The target is peptide-methionine (R)-S-oxide reductase from Rhodobacterales: MTRPVLTMPRRAFLSGAAGGALLAAAPARAQDTQAAGSDGTFAYEVTRSPDEWRAALTDEQFRVLREGATERPNISPYASRNDPGTYRCIGCDLPLFRSDHWTELPMGFVFFTQAIPNAVLLGIETTDYNGLMPEPIELTEVHCRRCGGHLGHIIAPDADPLHCINGTALRLDPAEA

The starting design is a 70-residue minibinder: MTVEEVLKEFYTKNKKDFSQLDIKVLASLAAYEDPEEVLQQVKKYFKVFEKKHPKEYKEFLKKLEEAIKQ

Folding the sequences together gives this model.
Amino acid sequence: MTRPVLTMPRRAFLSGAAGGALLAAAPARAQDTQAAGSDGTFAYEVTRSPDEWRAALTDEQFRVLREGATERPNISPYASRNDPGTYRCIGCDLPLFRSDHWTELPMGFVFFTQAIPNAVLLGIETTDYNGLMPEPIELTEVHCRRCGGHLGHIIAPDADPLHCINGTALRLDPAEA
Amino acid sequence: MTVEEVLKEFYTKNKKDFSQLDIKVLASLAAYEDPEEVLQQVKKYFKVFEKKHPKEYKEFLKKLEEAIKQ
């Protein structure tokens, strides 16, 4: 059984007492499930309650976007097929990646050489992959700037960083003919 | 050993040869409900490891197949 990732990001930091319960593996931004207001703290443009997210997303989309899970390899057709267009966040429809930045590694996830400018934010995630590893590791997490939905991680197999993305978090908006 | 325990042992014994992607694949395989699919995915994703470390791969695959039969 995989351990749930504390999100995720969920929600930024807010120094909320309620939000603080989400802190262990969560990036600082994810301490808050509440929208920050006009008081100058960071807030995601799209904020929904967990029930609203569950109503809007499939169980697997929720697990990935809101709970920070990693999809099973090759579950998404985007891992091996790249039609022209724009990959958008399936939670909030923000454009995230362009098809001309897609690249393929034979590892069953969706890889991009770069994101659309301002589309994503990075976090720090610490995990032992539910006890798979005896020592935890630190990952660079990637999430949607607009809704905070978890997307994946930055990897650097040979110093060329890639966005390693869950295709479950994406919807391809095809290019116009 | 369970499938999960075999995957953990494979990681522990060979971690110096695993990339971040290899670790990510192993972690997601531990969440599979279908053990035969785990075997299929292992054979697909660890071909480079098999080429570099054939003895370690063969031992792992044998343990995995035994765990699946349980």

Everything said here about binding, structures and outcomes alike, comes from computational prediction and not from measurement.

## Round 1: E4R

Glu4, in the binder's first helix, only grazes the target's Met1 and Asn130. With E4R, the design comes out far ahead in the prediction and becomes the running best. Arg4 lies against Asn130 and hydrogen-bonds to the target backbone at Tyr129 and Asn130, while the binder's Leu26 and Ala30 pick up the target's Leu132. Arginine can donate to backbone carbonyls where glutamate cannot, which probably anchors this loop.

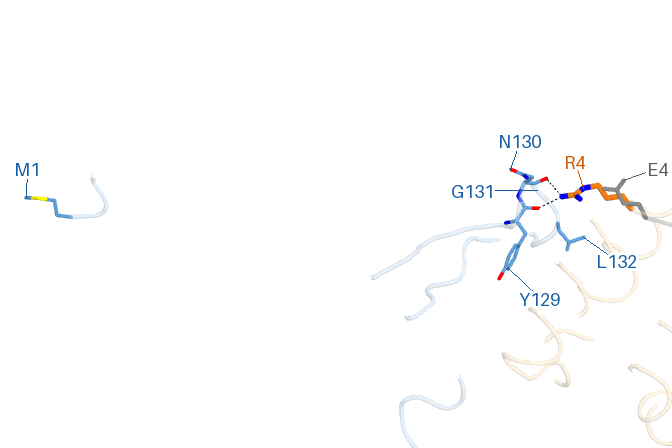
E4R near the target's Tyr129 and Asn130, with the old side chain gray, the new one orange and target residues blue. These views use one predicted model apiece and draw its polar contacts as dashes; the text follows the consensus of the predictions, so the two can differ.

## Round 2: Y45D

Tyr45, in the binder's third helix, rests on the target's Pro73 and Met107 and hydrogen-bonds to Asn74. Y45D is computed to be strongly unfavorable, and the running best stays. The prediction no longer places the binder with confidence, so there are no new contacts to read. A short, charged side chain presumably suits this nonpolar patch poorly.

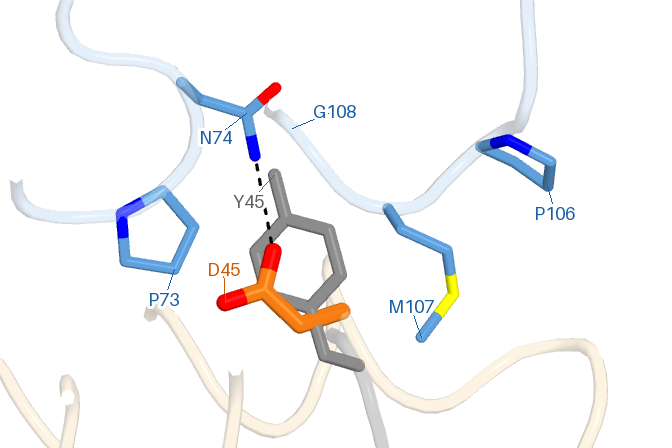
Y45D beside the target's Pro73, Asn74 and Met107.

## Round 3: L29Y

Leu29, in the binder's second helix, has no consistent contact with the target. L29Y comes out behind in the prediction and is dropped. Tyr29 reaches the target's Pro73, but the binder's Tyr45 loses it, and Gln20 and Ser28 give up hydrogen bonds to the target backbone. Although the binder's Gln41 gains a bond to the target's Asn74, the ring seems to displace more than it adds.

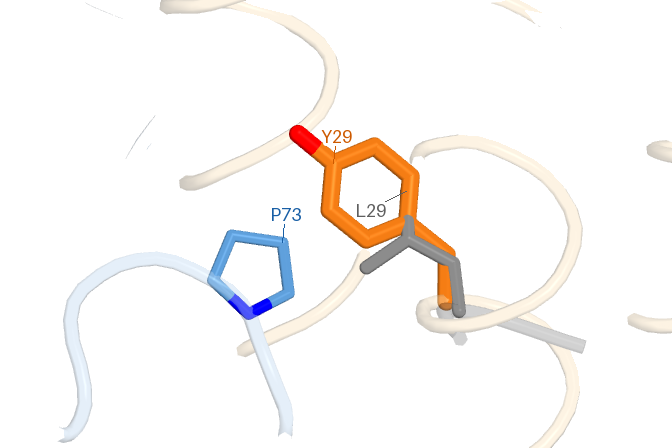
L29Y beside the target's Pro73.

## Round 4: D22Y

The binder's Asp22, also in the second helix, just brushes the target's Met107. The prediction puts D22Y behind the running best, so aspartate stays. Tyr22 does settle against Met107, but the binder's Gln20 loses its bond to the target's Ile154 backbone, and Leu26 leaves the target's Leu132. Accommodating the ring may cost contacts elsewhere along the helix.

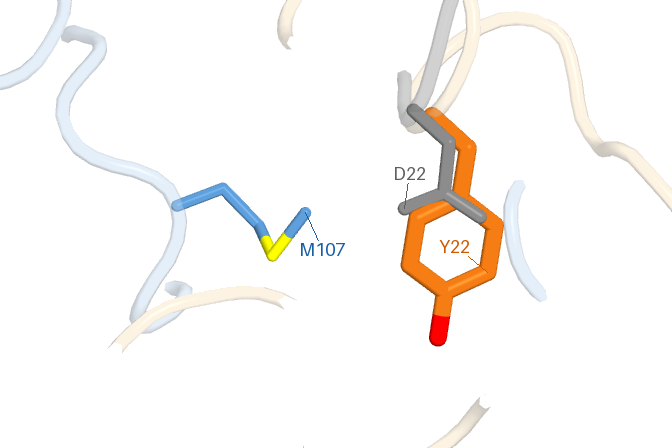
D22Y beside the target's Met107.

## Round 5: Y11R

Tyr11, in the binder's first helix, lies against the target's Met133 and Pro134. Y11R is computed to be highly unfavorable and is discarded. The binder's placement becomes too uncertain to interpret. Most likely a flexible, charged side chain is a poor substitute for an aromatic ring on this hydrophobic stretch.

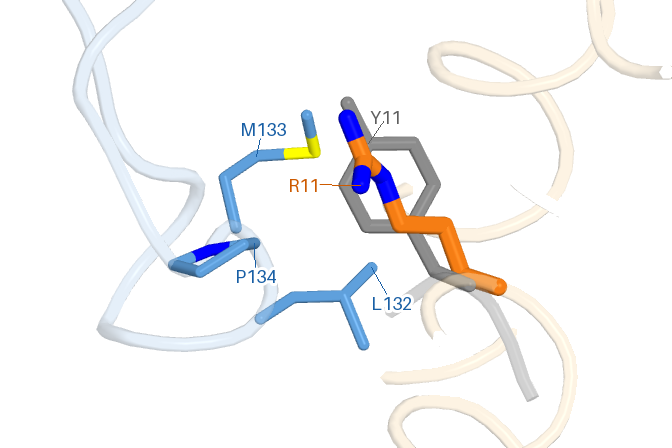
Y11R with the target's Leu132, Met133 and Pro134.

## Round 6: Y45I

Y45I replaces the binder tyrosine that touches the target's Pro73 and Met107 and bonds to Asn74. It comes out ahead in the prediction and joins E4R in the running best. Ile45 keeps Pro73 and Met107 without the hydrogen bond, and the binder's Ser28, Leu29 and Tyr32 now engage Pro73 too, though a few other contacts go. Taken with the aspartate result, this suggests that nonpolar contact is what counts here, and that a compact side chain lets its neighbors close in.

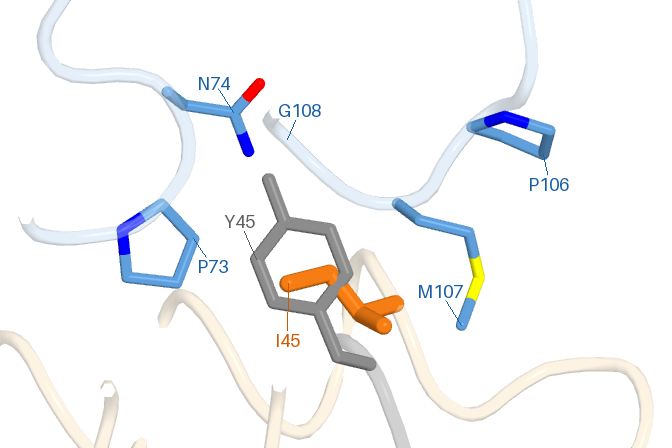
Y45I with the target's Pro73, Asn74 and Met107.

## Round 7: A31S

Ala31, late in the binder's second helix, makes no regular contact with the target. A31S comes out about level in the prediction and is not kept. Ser31 only skims the target's Arg72, and the binder's Gln20 and Ser28 recover earlier contacts without evident benefit. A small side chain apparently fits, with or without a hydroxyl.

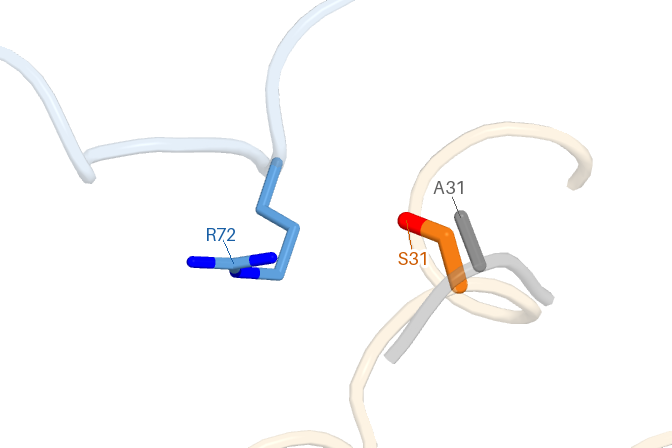
A31S near the target's Arg72.

## Round 8: K8R

The binder's Lys8, in the first helix, hydrogen-bonds to the target's Gly131 backbone and leans on Leu132. K8R is computed to be essentially neutral, so lysine remains. Arg8 makes the same contacts, suggesting that either long, basic side chain can do the job.

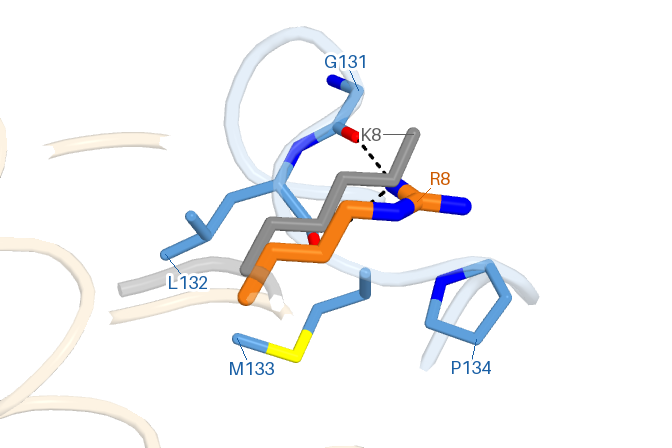
K8R alongside the target's Gly131 and Leu132.

## Round 9: L21T

Leu21, in the binder's second helix, sits against the target's Met107 and Phe111. L21T is computed to be unfavorable and is left out. Thr21 touches the same residues, so the contacts alone do not explain the result. Being shorter, more polar and less suited to a helix, threonine probably fills this hydrophobic site less well.

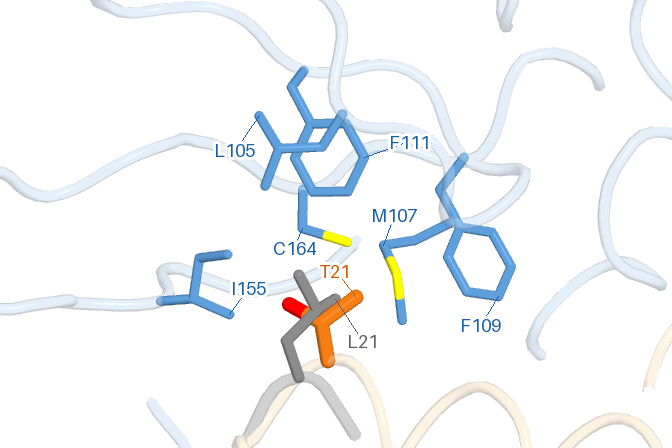
L21T among the target's Met107, Phe109, Phe111 and Ile155.

## Round 10: A30Q

In the running best, Ala30 of the binder's second helix has no lasting contact with the target. A30Q comes out ahead in the prediction and is carried forward with E4R and Y45I. Gln30 hydrogen-bonds to the target's Tyr129 backbone, which the binder's Arg4 releases. The binder's Tyr11 and Leu26 gain the target's Leu132 as Lys8 loses it, and Lys24 gains Tyr129. Glutamine's reach plausibly lets the second helix hold this loop directly.

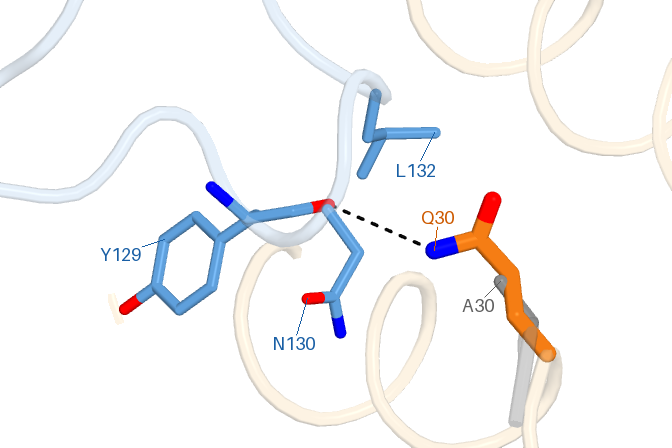
A30Q with the target's Tyr129, Asn130 and Leu132.

## Round 11: A31I

The binder's Ala31 now touches the target's Arg72. With A31I, the design falls far behind in the prediction, and alanine stays. Ile31 still meets Arg72, and the only contact lost is between the binder's Lys24 and the target's Tyr129, which hardly accounts for so large an effect. Since serine was tolerated, the likeliest reading is that there is no room for a branched, bulkier side chain.

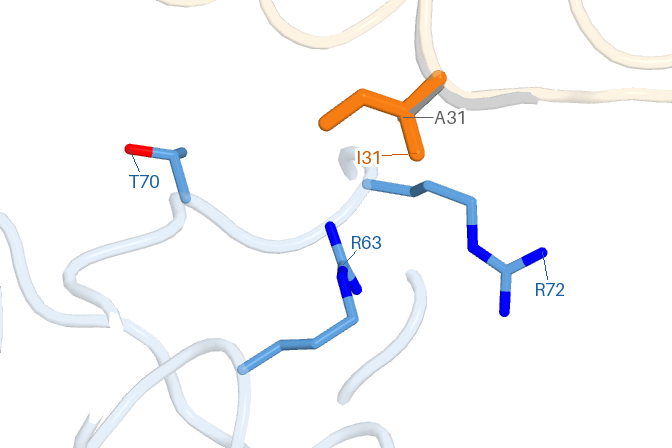
A31I near the target's Arg63, Thr70 and Arg72.

## Round 12: Y32M

Tyr32, in the loop after the binder's second helix, lies across the target's Arg72 and Pro73 and hydrogen-bonds to the Pro73 backbone. Y32M is computed to be unfavorable and is not adopted. Met32 keeps Arg72 but loses Pro73 altogether, and several other contacts rearrange. Methionine has neither the flat ring nor the hydroxyl, and both probably help hold this target loop.

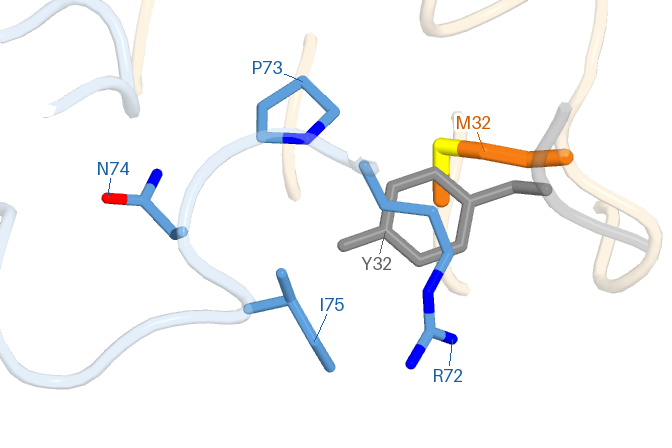
Y32M beside the target's Arg72, Pro73 and Asn74.

## Round 13: Y11R

Y11R is now made on a running best that includes Y45I and A30Q, where the binder's Tyr11 touches the target's Leu132 and Met133. The change comes out behind in the prediction, less severely than before, and tyrosine stays. Arg11 keeps both contacts and bonds to the Leu132 backbone, but the binder's Leu26 loses Leu132. The improved interface may cushion the change, yet a hydrogen bond still does not seem to replace the ring.

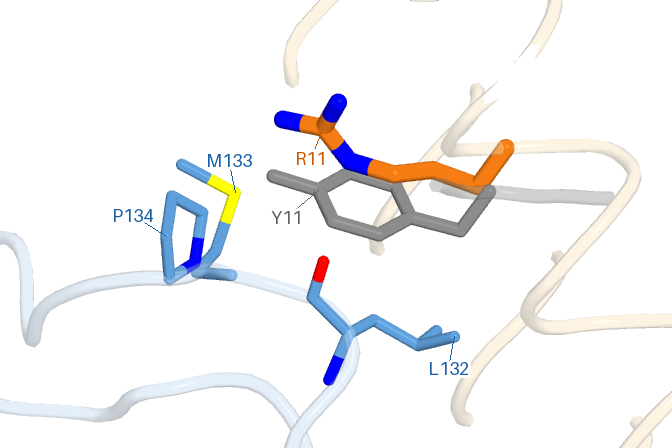
Y11R next to the target's Leu132, Met133 and Pro134.

## Round 14: K24A

Lys24, in the binder's second helix, contacts the target's Phe109, Tyr129 and Cys164 and hydrogen-bonds to His153. The prediction places K24A behind, so lysine is retained. Ala24 reaches only Tyr129. Lysine probably contributes along its whole length, with the hydrocarbon filling the site and the amine meeting the histidine.

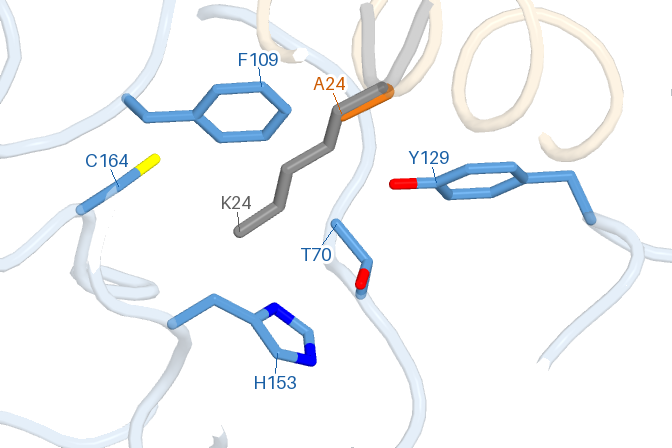
K24A among the target's Phe109, Tyr129, His153 and Cys164.

## Round 15: Q41V

Gln41, in the binder's third helix, rests against the target's Asn74 and hydrogen-bonds to it. Q41V is computed to be very unfavorable, leaving the running best unchanged. Val41 makes no dependable contact and the binder shifts, with its Leu21 leaving the target's Phe111 and its Lys24 trading Phe109 for Met107. The amide pairing may help set the binder's position, and valine is too short and nonpolar to reproduce it.

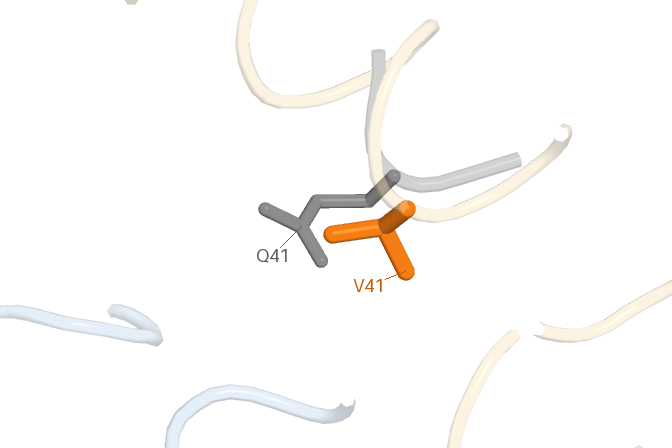
Q41V, with the previous binder superposed on the new pose and no target residue near enough to be drawn.

## Round 16: A27L

Ala27, midway along the binder's second helix, sits against the target's Tyr129. A27L comes out far behind in the prediction and is set aside. Leu27 touches both Tyr129 and Asn130, and the target's Leu132 swaps the binder's Leu26 for Lys8. These modest differences do not explain the size of the loss, but leucine may crowd a spot where alanine lets the helix approach closely.

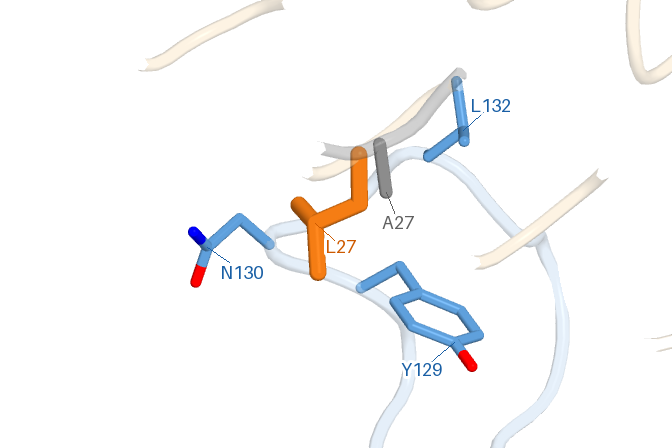
A27L with the target's Tyr129, Asn130 and Leu132.

## The final design

The best design overall is E4R+Y45I+A30Q, which comes out far ahead of the start and has a confidently predicted interface.

Its sequence is: MTVREVLKEFYTKNKKDFSQLDIKVLASLQAYEDPEEVLQQVKKIFKVFEKKHPKEYKEFLKKLEEAIKQ

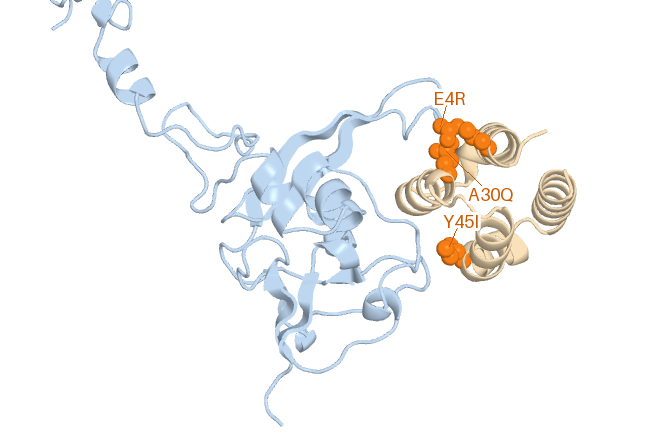
The final complex, with the target pale blue, the binder pale orange and side chains that differ from the start as orange spheres.

## What this target wants

The predictions favor a binder whose second helix carries the middle of the interface. There, Leu21 and Val25 supply hydrophobic side chains for the target's Met107 and nearby phenylalanines, and the long Lys24 reaches the target's His153.

Along the target's Tyr129 to Met133 loop, they favor long hydrogen-bond donors that reach the backbone, the binder's Arg4 and Gln30, together with nonpolar cover from its Tyr11, Ile23 and Leu26. Binder position 8 accepts lysine or arginine. Around the target's Arg72, Pro73 and Asn74, they favor the binder's Tyr32, a compact hydrophobe such as Ile45, and the amide of Gln41.

The predictions argue against charge at binder positions 11 and 45, shorter side chains at 21, 24 and 41, and tyrosine at 22 or 29. Positions 27 and 31 are best kept small, since added bulk at either is computed to be very costly even though it still touches the target.